The target was a DUF3859 domain-containing protein from Marinifilaceae: MNIKIVDYGICKAIGETKKDIVPGSTTGYFLLSDDMEFVEKTDVIHPTTGLSFGISYQFSQDSEEAKLVDFVCRIRHPKLVNPVTKEQFTETTEEKDCYSDELGYDFYTFELDWEMQLGEWIFEIIYDDQIMCSQTFTLKE

The starting binder was a 115-residue nanobody (VHH): EVQLVESGGGLVQTGDSLRLSCAASGSVIKDNEPAWFRQAPGKQRELVARVSPEDIIEYADFAKVRFTISRDTAKQTVYLQMSSLRPEDTAVYYCAVQIYRKTYWGQGTQVTVSS

Co-folded model of the target and the binder:
């Protein structure tokens, strides 16, 4: 099983997004989208409300037949403190799947000021308990 | 919440036809990617057929000639029409739908094909 990052940077959702309520996660929800458009290829992010950034990736095997691949998306980040729950987070994880003949997407959208902590934000794709690829972003003023 | 309920499985003979149905809660069949998978004893779950929101259909090689996937968006139902069934088609058949890059599964329906 091979994986590669296809694109990275500032992105926008194509079509609808959905909040999926996830108690105990950083914000208490994940924003979901099927497709993202990458509008600027960069690993330096100047955070502002409504900004989305992330990666697209693709799994591949020696077989031509598409397979449904289960994996984990992990975003490691500076300490975030949810002002409502008082919980602290240094990472956000999400279990996902995708077909091996389709692009996968993983992104973070800043909606609240407390999420915009400067420093390194590292997107990782974990398969079979191994980090298969990663992309580092530097958030700065 | 997404719930999927399969029906139409059972015991049949070699050469028979069988139609599986999968009813979805909510309006999830039209704009998402429903699929059928199967799992035979001692084997991994494998894709049988899937259909994209744009009505592009893909079949596994073993299913291309004998099986047909279809959907009825008004009824929020996806079907698998199976013909010329053989003992090697014996498996639990699962309905699935991928929504926002996450797959939801039914509990499965048993299909058993006797020789």
């Amino acid at each position: 099983m091979n994986i590669k990052i296809v694109d990275y940077g500032i992105c926008k959702a194509i079509g609808e997004t959905k909040k999926d309520i996830v108690p105990g996660s950083t914000t208490g929800y994940f924003l979901l989208s099927d497709d993202m458009e990458f509008v600027e290829k960069t690993d330096v992010i100047h955070p502002t409300t409504g900004l989305s950034f992330g990666i697209s990736y693709q799994f591949s095997q020696d077989s031509e037949e598409a397979k449904l691949v289960d994996f984990v998306c992990r975003i490691r980040h500076p300490k975030l403190v949810n002002p409502v729950t008082k919980e602290q987070f240094t990472e956000t994880t999400e279990e996902k799947d995708c077909y091996s003949d389709e692009l996968g997407y993983d992104f973070y959208t800043f909606e609240l000021d407390w999420e915009m902590q400067l420093g390194e934000w590292i997107f990782e794709i974990i398969y079979d308990d191994q980090i298969m690829c990663s992309q580092t972003f530097t958030l700065k003023e | 919440e997404v719930q999927l309920v399969e029906s139409g499985g059972g015991l049949v003979q070699t050469g028979d036809s069988l139609r599986l149905s999968c009813a979805a809660s909510g309006s999830v069949i039209k704009d998402n990617e429903p699929a059928w998978f199967r799992q035979a004893p001692g084997k991994q779950r494998e894709l049988v057929a899937r259909v994209s929101p744009e009505d592009i259909i893909e079949y596994a090689d073993f299913a291309k000639v004998r099986f047909t996937i279809s959907r009825d968006t008004a009824k929020q139902t996806v079907y698998l029409q199976m013909s010329s069934l053989r003992p090697e088609d014996t498996a639990v058949y699962y309905c699935a739908v991928q929504i926002y890059r996450k797959t939801y599964w039914g509990q499965g329906t048993q299909v058993t094909v006797s020789s």

The site was largely acidic. Target strands presented L68 and Y99 beside D97, and the adjoining loop carried D101 and E102. The binder's framework residues F37, R50 and W105 met this surface, while its CDR3 also reached target K18, L32, S33 and D34. Numbering is sequential along each chain and follows no antibody scheme. All structures and substitution effects were computed, and none was measured. Each round began from the best design so far, called the parent.

Round 1 combined R50->L and T103->S. Binder R50 had rested against target Y99 and formed salt bridges with D101 and E102, while T103 in CDR3 had touched target L68 and hydrogen-bonded to D97. The predicted consequence for complex formation was a large loss. The variant could not be placed reliably on the target. Removing a positive charge from beside the acidic loop was a plausible cause, though the substitutions were not separated.

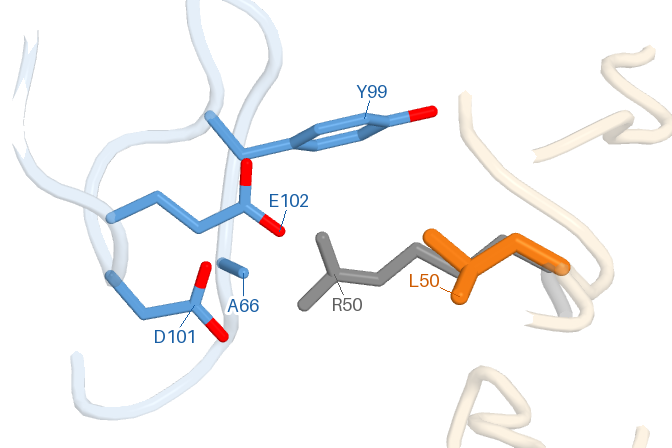
R50->L overlaid on the parent's pose, with the old side chain gray, the new one orange, and target Y99, D101 and E102 blue. Each close-up shows one of several predicted models, with close polar atoms joined by dashes; the text goes by what most predictions agree on, which may be fewer bonds.

Round 2 paired R50->Q, at the arginine facing the acidic loop, with Y100->E. Y100 in CDR3 had lain against target K18, L32, S33 and D34, with a backbone hydrogen bond to D34. Predicted affinity fell far below the parent's, and no dependable binding mode emerged. Both substitutions made the binder more negative, which probably suited this site poorly.

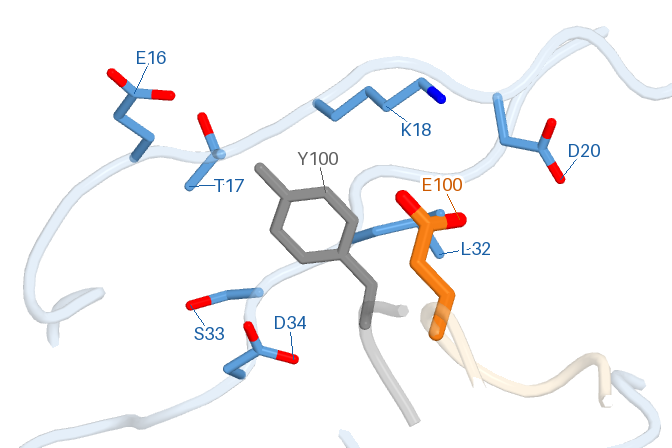
Y100->E overlaid on the parent's pose, near target K18, L32, S33 and D34.

Round 3 made P34->A in CDR1, where the proline had no consistent contact with the target. The variant was predicted to bind more tightly and became the parent. Alanine made no consistent contact either, but CDR3 readjusted. Binder K102 gained a salt bridge to target D20, R101 settled against target D34, and Y100 exchanged its packing against target D34 for T17. Binder Q98 and R101 lost hydrogen bonds to target D97. The benefit was presumably indirect, perhaps from relieving proline's constraint on the backbone.

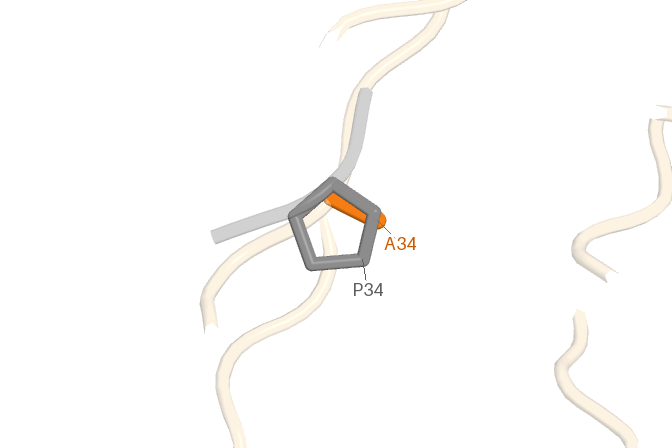
P34->A, with no target residue near enough to be drawn.

Round 4 tried R50->K and T103->N. Binder R50 still engaged target Y99, D101 and E102, and T103 hydrogen-bonded to target D97. Introduced into this binder, the pair was a major setback for predicted binding. The pose shifted, and although N103 kept a hydrogen bond to target D97, K50 found no lasting partner. Charge alone may have been insufficient at position 50, since lysine lacks the flat guanidinium group that can lie against a ring while bonding to carboxylates. The asparagine could also have contributed.

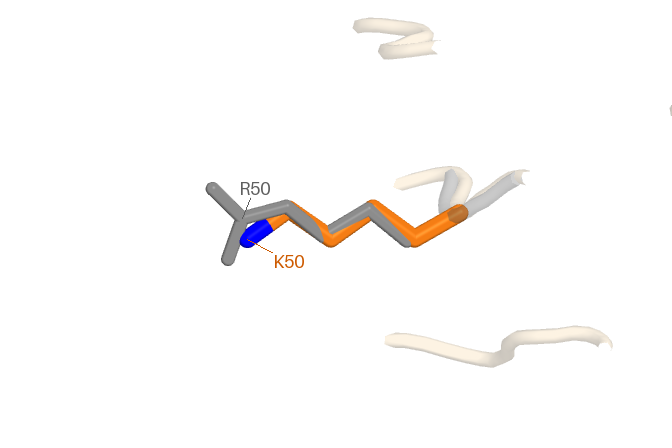
R50->K with the parent overlaid on the new pose and no target residue near enough to be drawn.

Round 5 introduced Y100->D and R101->N. Binder Y100 had covered target E16, T17, K18, L32 and S33. R101 had touched target D34 and Y105 and hydrogen-bonded to the backbone of D34 and L103. The predictions suggested that the pair left affinity much lower. D100 only grazed the target around L32, while N101 moved against target K96 and G104 and bonded to the backbone of D97 and Y105. The shorter side chains seemed unable to fill the original space, and binder D31 also ended up near the like charge of target D34.

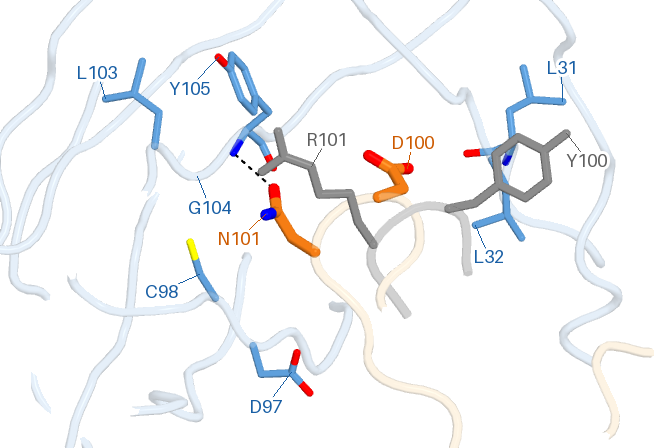
Y100->D and R101->N, with target L32, D97, G104 and Y105.

Round 6 made T103->L, replacing the threonine that hydrogen-bonded to target D97. Compared with the parent, this binder showed a large loss of predicted affinity. The pose shifted, leucine only brushed target L68, D97 and Y99, and binder R50 lost its salt bridge to target E102. Leucine apparently gave up a polar contact without packing well enough to repay it.

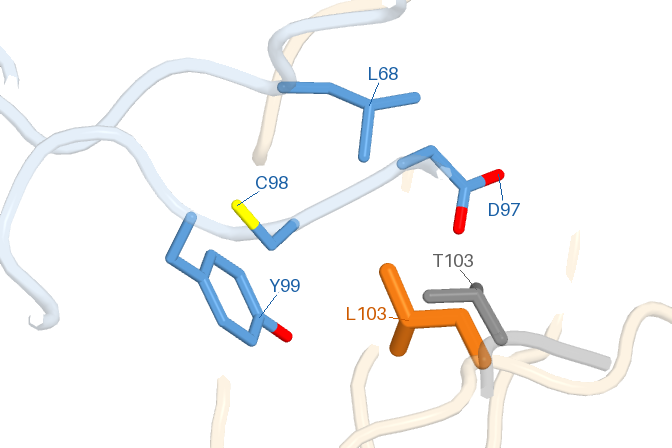
T103->L, with target L68, D97 and Y99.

Round 7 combined R50->L and Y100->T, replacing the binder's contacts with target Y99 and the acidic loop on one side and with the K18 and L32 surface on the other. The computed result was a large loss in binding, with no well-defined complex. Two parts of the interface were probably weakened together, in unknown proportions.

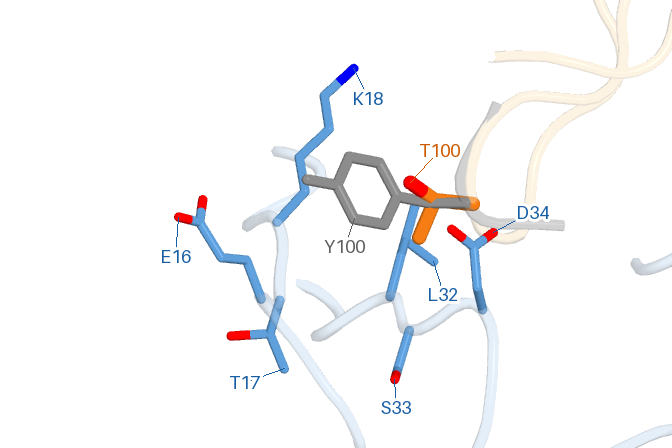
Y100->T overlaid on the parent's pose, near target E16, K18, L32 and D34.

Round 8 made R50->N alone, at the arginine that engaged target Y99, D101 and E102. Modelled affinity was sharply diminished, and the binder's placement became uncertain. Here the loss belonged to position 50 itself. Asparagine is polar but short and neutral, so it probably could not stand in for arginine at the acidic loop.

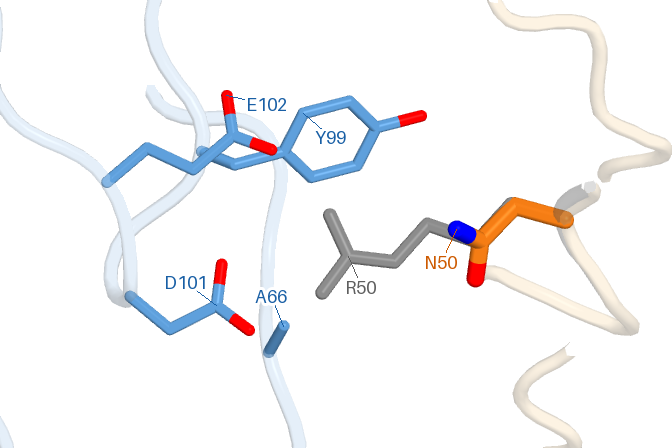
R50->N overlaid on the parent's pose, near target Y99, D101 and E102.

Round 9 paired Y100->D with K102->R. Binder Y100 had spanned the target surface around K18 and L32, while K102 had touched target L32 and formed a salt bridge with D20. The variant was predicted to bind far less tightly than the parent and yielded no trustworthy contacts. Since arginine preserved the charge, the aspartate near target E16 and D34 was the likelier cause, though this was not isolated.

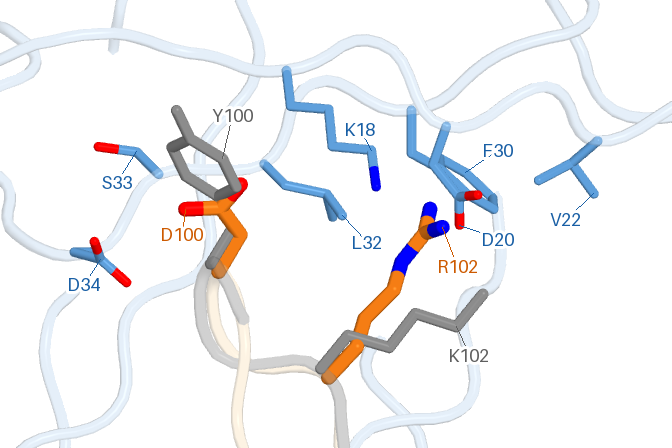
Y100->D and K102->R overlaid on the parent's pose, near target K18, D20, L32 and D34.

Round 10 made K102->L, changing only the lysine that contacted target D20 and L32. In this binder, the substitution was a severe setback for predicted binding, and no reliable pose remained. Leucine could in principle pack against target L32 but could not pair with D20, which suggested that the salt bridge mattered.

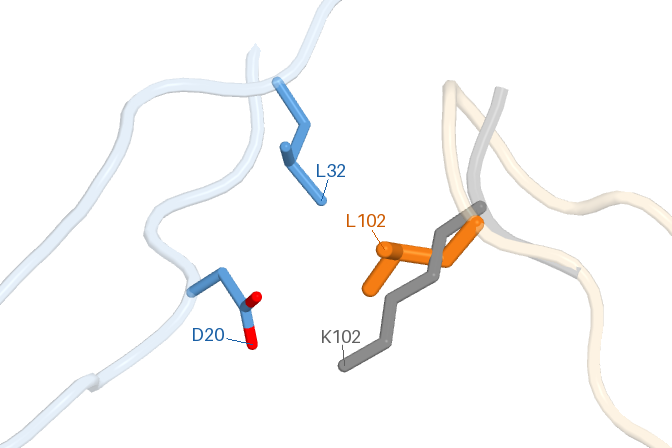
K102->L overlaid on the parent's pose, beside target D20 and L32.

Round 11 tried R50->W at the arginine between target Y99 and the acidic loop. This appeared to leave computed affinity much lower, without a settled binding mode. Tryptophan offered a flat surface for the target tyrosine, but it carried no charge and may have been too bulky.

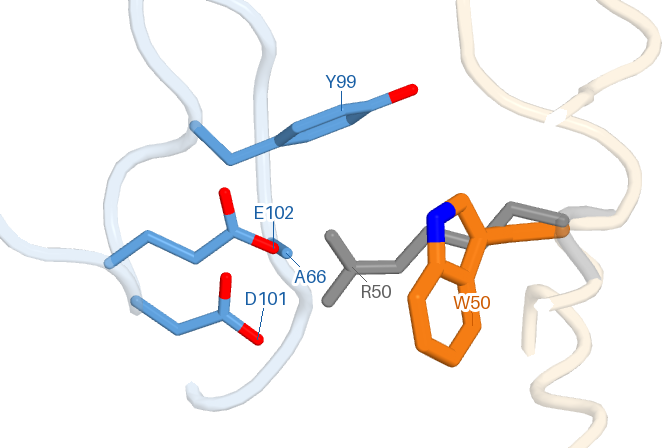
R50->W overlaid on the parent's pose, near target A66, Y99, D101 and E102.

Round 12 made E33->A in CDR1, where the glutamate had sat close to the like charge of target E102. Relative to the parent, the variant showed a large drop in predicted affinity and could not be positioned with confidence. The contacts did not explain this, since removing a repulsion would ordinarily help.

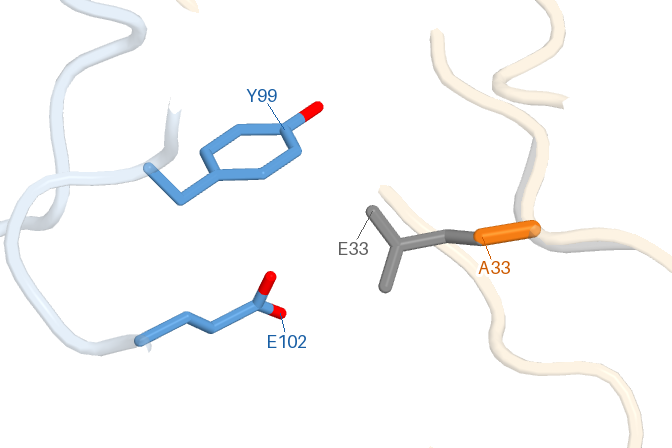
E33->A overlaid on the parent's pose, near target Y99 and E102.

Round 13 combined E33->A, beside target E102, with Y100->E, at the tyrosine covering target K18 and L32. The predicted effect on complex formation was a large loss, again with no clear pose. Because E33->A had been so costly alone, the round said little about glutamate at position 100.

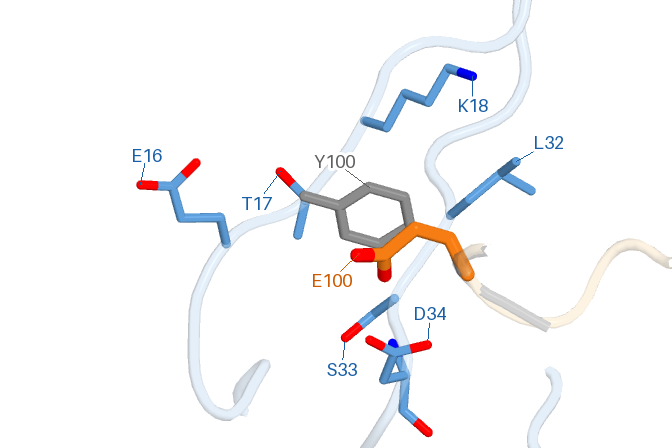
Y100->E overlaid on the parent's pose, near target E16, K18, L32 and D34.

Round 14 introduced Q98->R and T103->F in CDR3. Q98 had rested against target Y99, and T103 had hydrogen-bonded to target D97. Predicted affinity improved, and the variant became the parent. R98 kept the contact with target Y99 and formed a salt bridge to E102, while binder R50 lost its own bridge to that residue. F103 packed against target L68, D97 and Y99. Binder L47 and E33 also closed on target Y99, with E33 gaining a hydrogen bond there and no longer sitting close to target E102. The added positive charge and fuller enclosure of the tyrosine plausibly both helped. Phenylalanine may have filled space that leucine had only skimmed, but neither substitution could be credited alone.

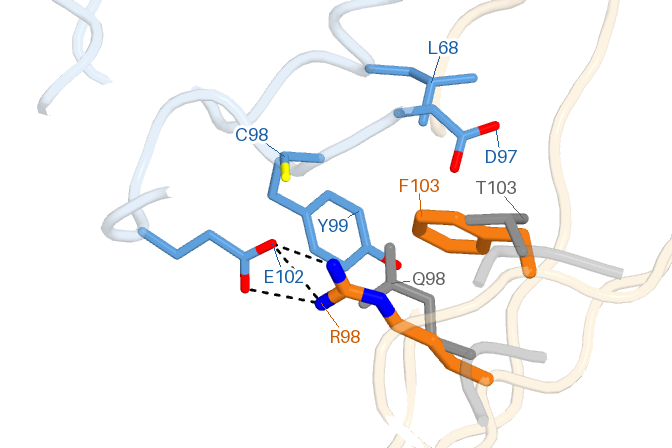
Q98->R and T103->F, with target L68, D97, Y99 and E102.

Round 15 made Y100->L. In the new parent, the tyrosine lay against target E16, K18, L32 and S33 and made a backbone hydrogen bond to D34. The variant was predicted to bind about as tightly as the parent, which was kept. Leucine preserved all those contacts and added packing against target D34. The position therefore seemed to need neither the hydroxyl nor the aromatic ring, provided a sizeable nonpolar group covered the surface.

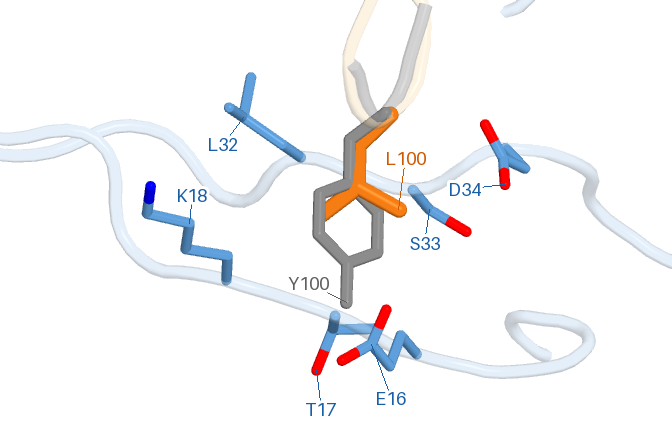
Y100->L, with target E16, K18, L32, S33 and D34.

Round 16 paired R50->Y with Y104->I. Binder R50 now touched target Y99 and paired with D101, while Y104 in CDR3 hydrogen-bonded to target K18. Together the substitutions were a major setback for modelled binding and left no dependable pose. Tyrosine could not replace the salt bridge, nor isoleucine a side-chain hydrogen bond, and either loss may have contributed.

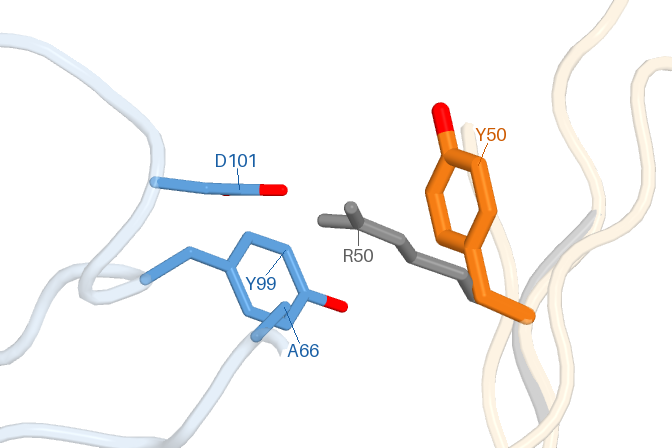
R50->Y overlaid on the parent's pose, near target A66, Y99 and D101.

Round 17 combined Y100->F and R101->Y. Binder Y100 had covered target E16, K18, L32 and S33. R101 had touched target D34 and Y105, formed a salt bridge with E102, and hydrogen-bonded to D34 and the L103 backbone. The pair seemed to leave predicted affinity far lower. F100 retained similar packing. Y101 touched target D34 and E102 and bonded to the D34 backbone, but the salt bridge and the links to target L103 and Y105 were gone. Binder L47 also came away from target Y99. Given the tolerance for leucine at position 100, losing the arginine was the more likely cause.

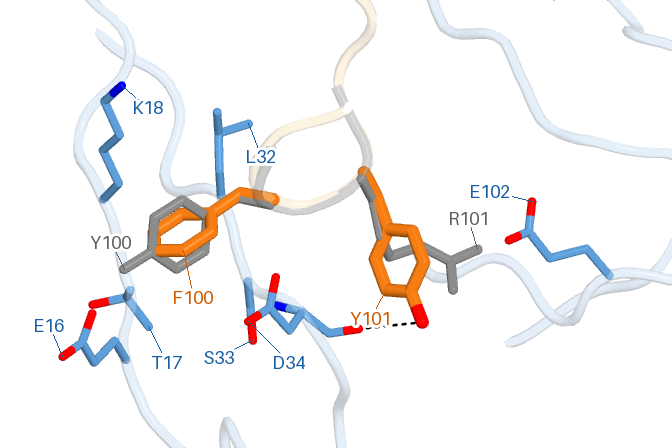
Y100->F and R101->Y, with target K18, L32, D34 and E102.

The best design was the round 14 variant, carrying P34->A, Q98->R and T103->F. Its interface was modelled with confidence, and it was predicted to bind far better than the starting nanobody.

Its sequence was: EVQLVESGGGLVQTGDSLRLSCAASGSVIKDNEAAWFRQAPGKQRELVARVSPEDIIEYADFAKVRFTISRDTAKQTVYLQMSSLRPEDTAVYYCAVRIYRKFYWGQGTQVTVSS

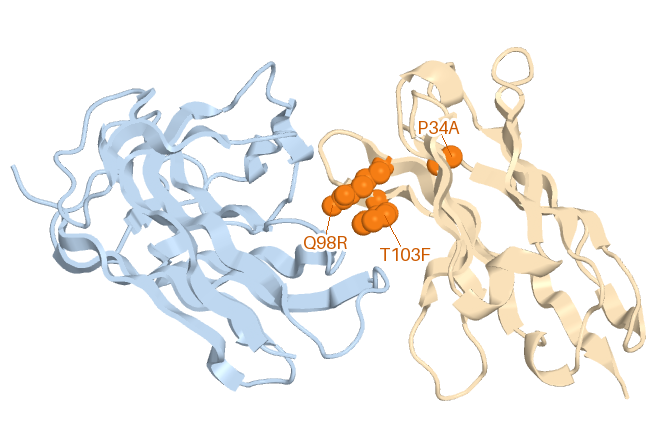
The final complex, with the target pale blue, the binder pale orange and the side chains changed from the start shown as orange spheres.

The predictions favored a binder that surrounded target Y99 and L68 and met the nearby acids with positive side chains. Binder F37, L47, F103 and W105 supplied the nonpolar packing, although the three framework residues were never varied. Arginine at 50 paired with target D101, arginines at 98 and 101 with target E102, and lysine at 102 with target D20. Position 100 accepted tyrosine or leucine, alanine was preferred to proline at 34, and F103 was supported only together with R98.

The predictions argued most consistently against replacing binder R50. They also disfavored leucine at 102, leucine alone at 103, and alanine at 33, despite that glutamate's apparently awkward charge. Acidic or small residues at 100 and replacements for R101 looked best avoided too, though they were only tried alongside other substitutions.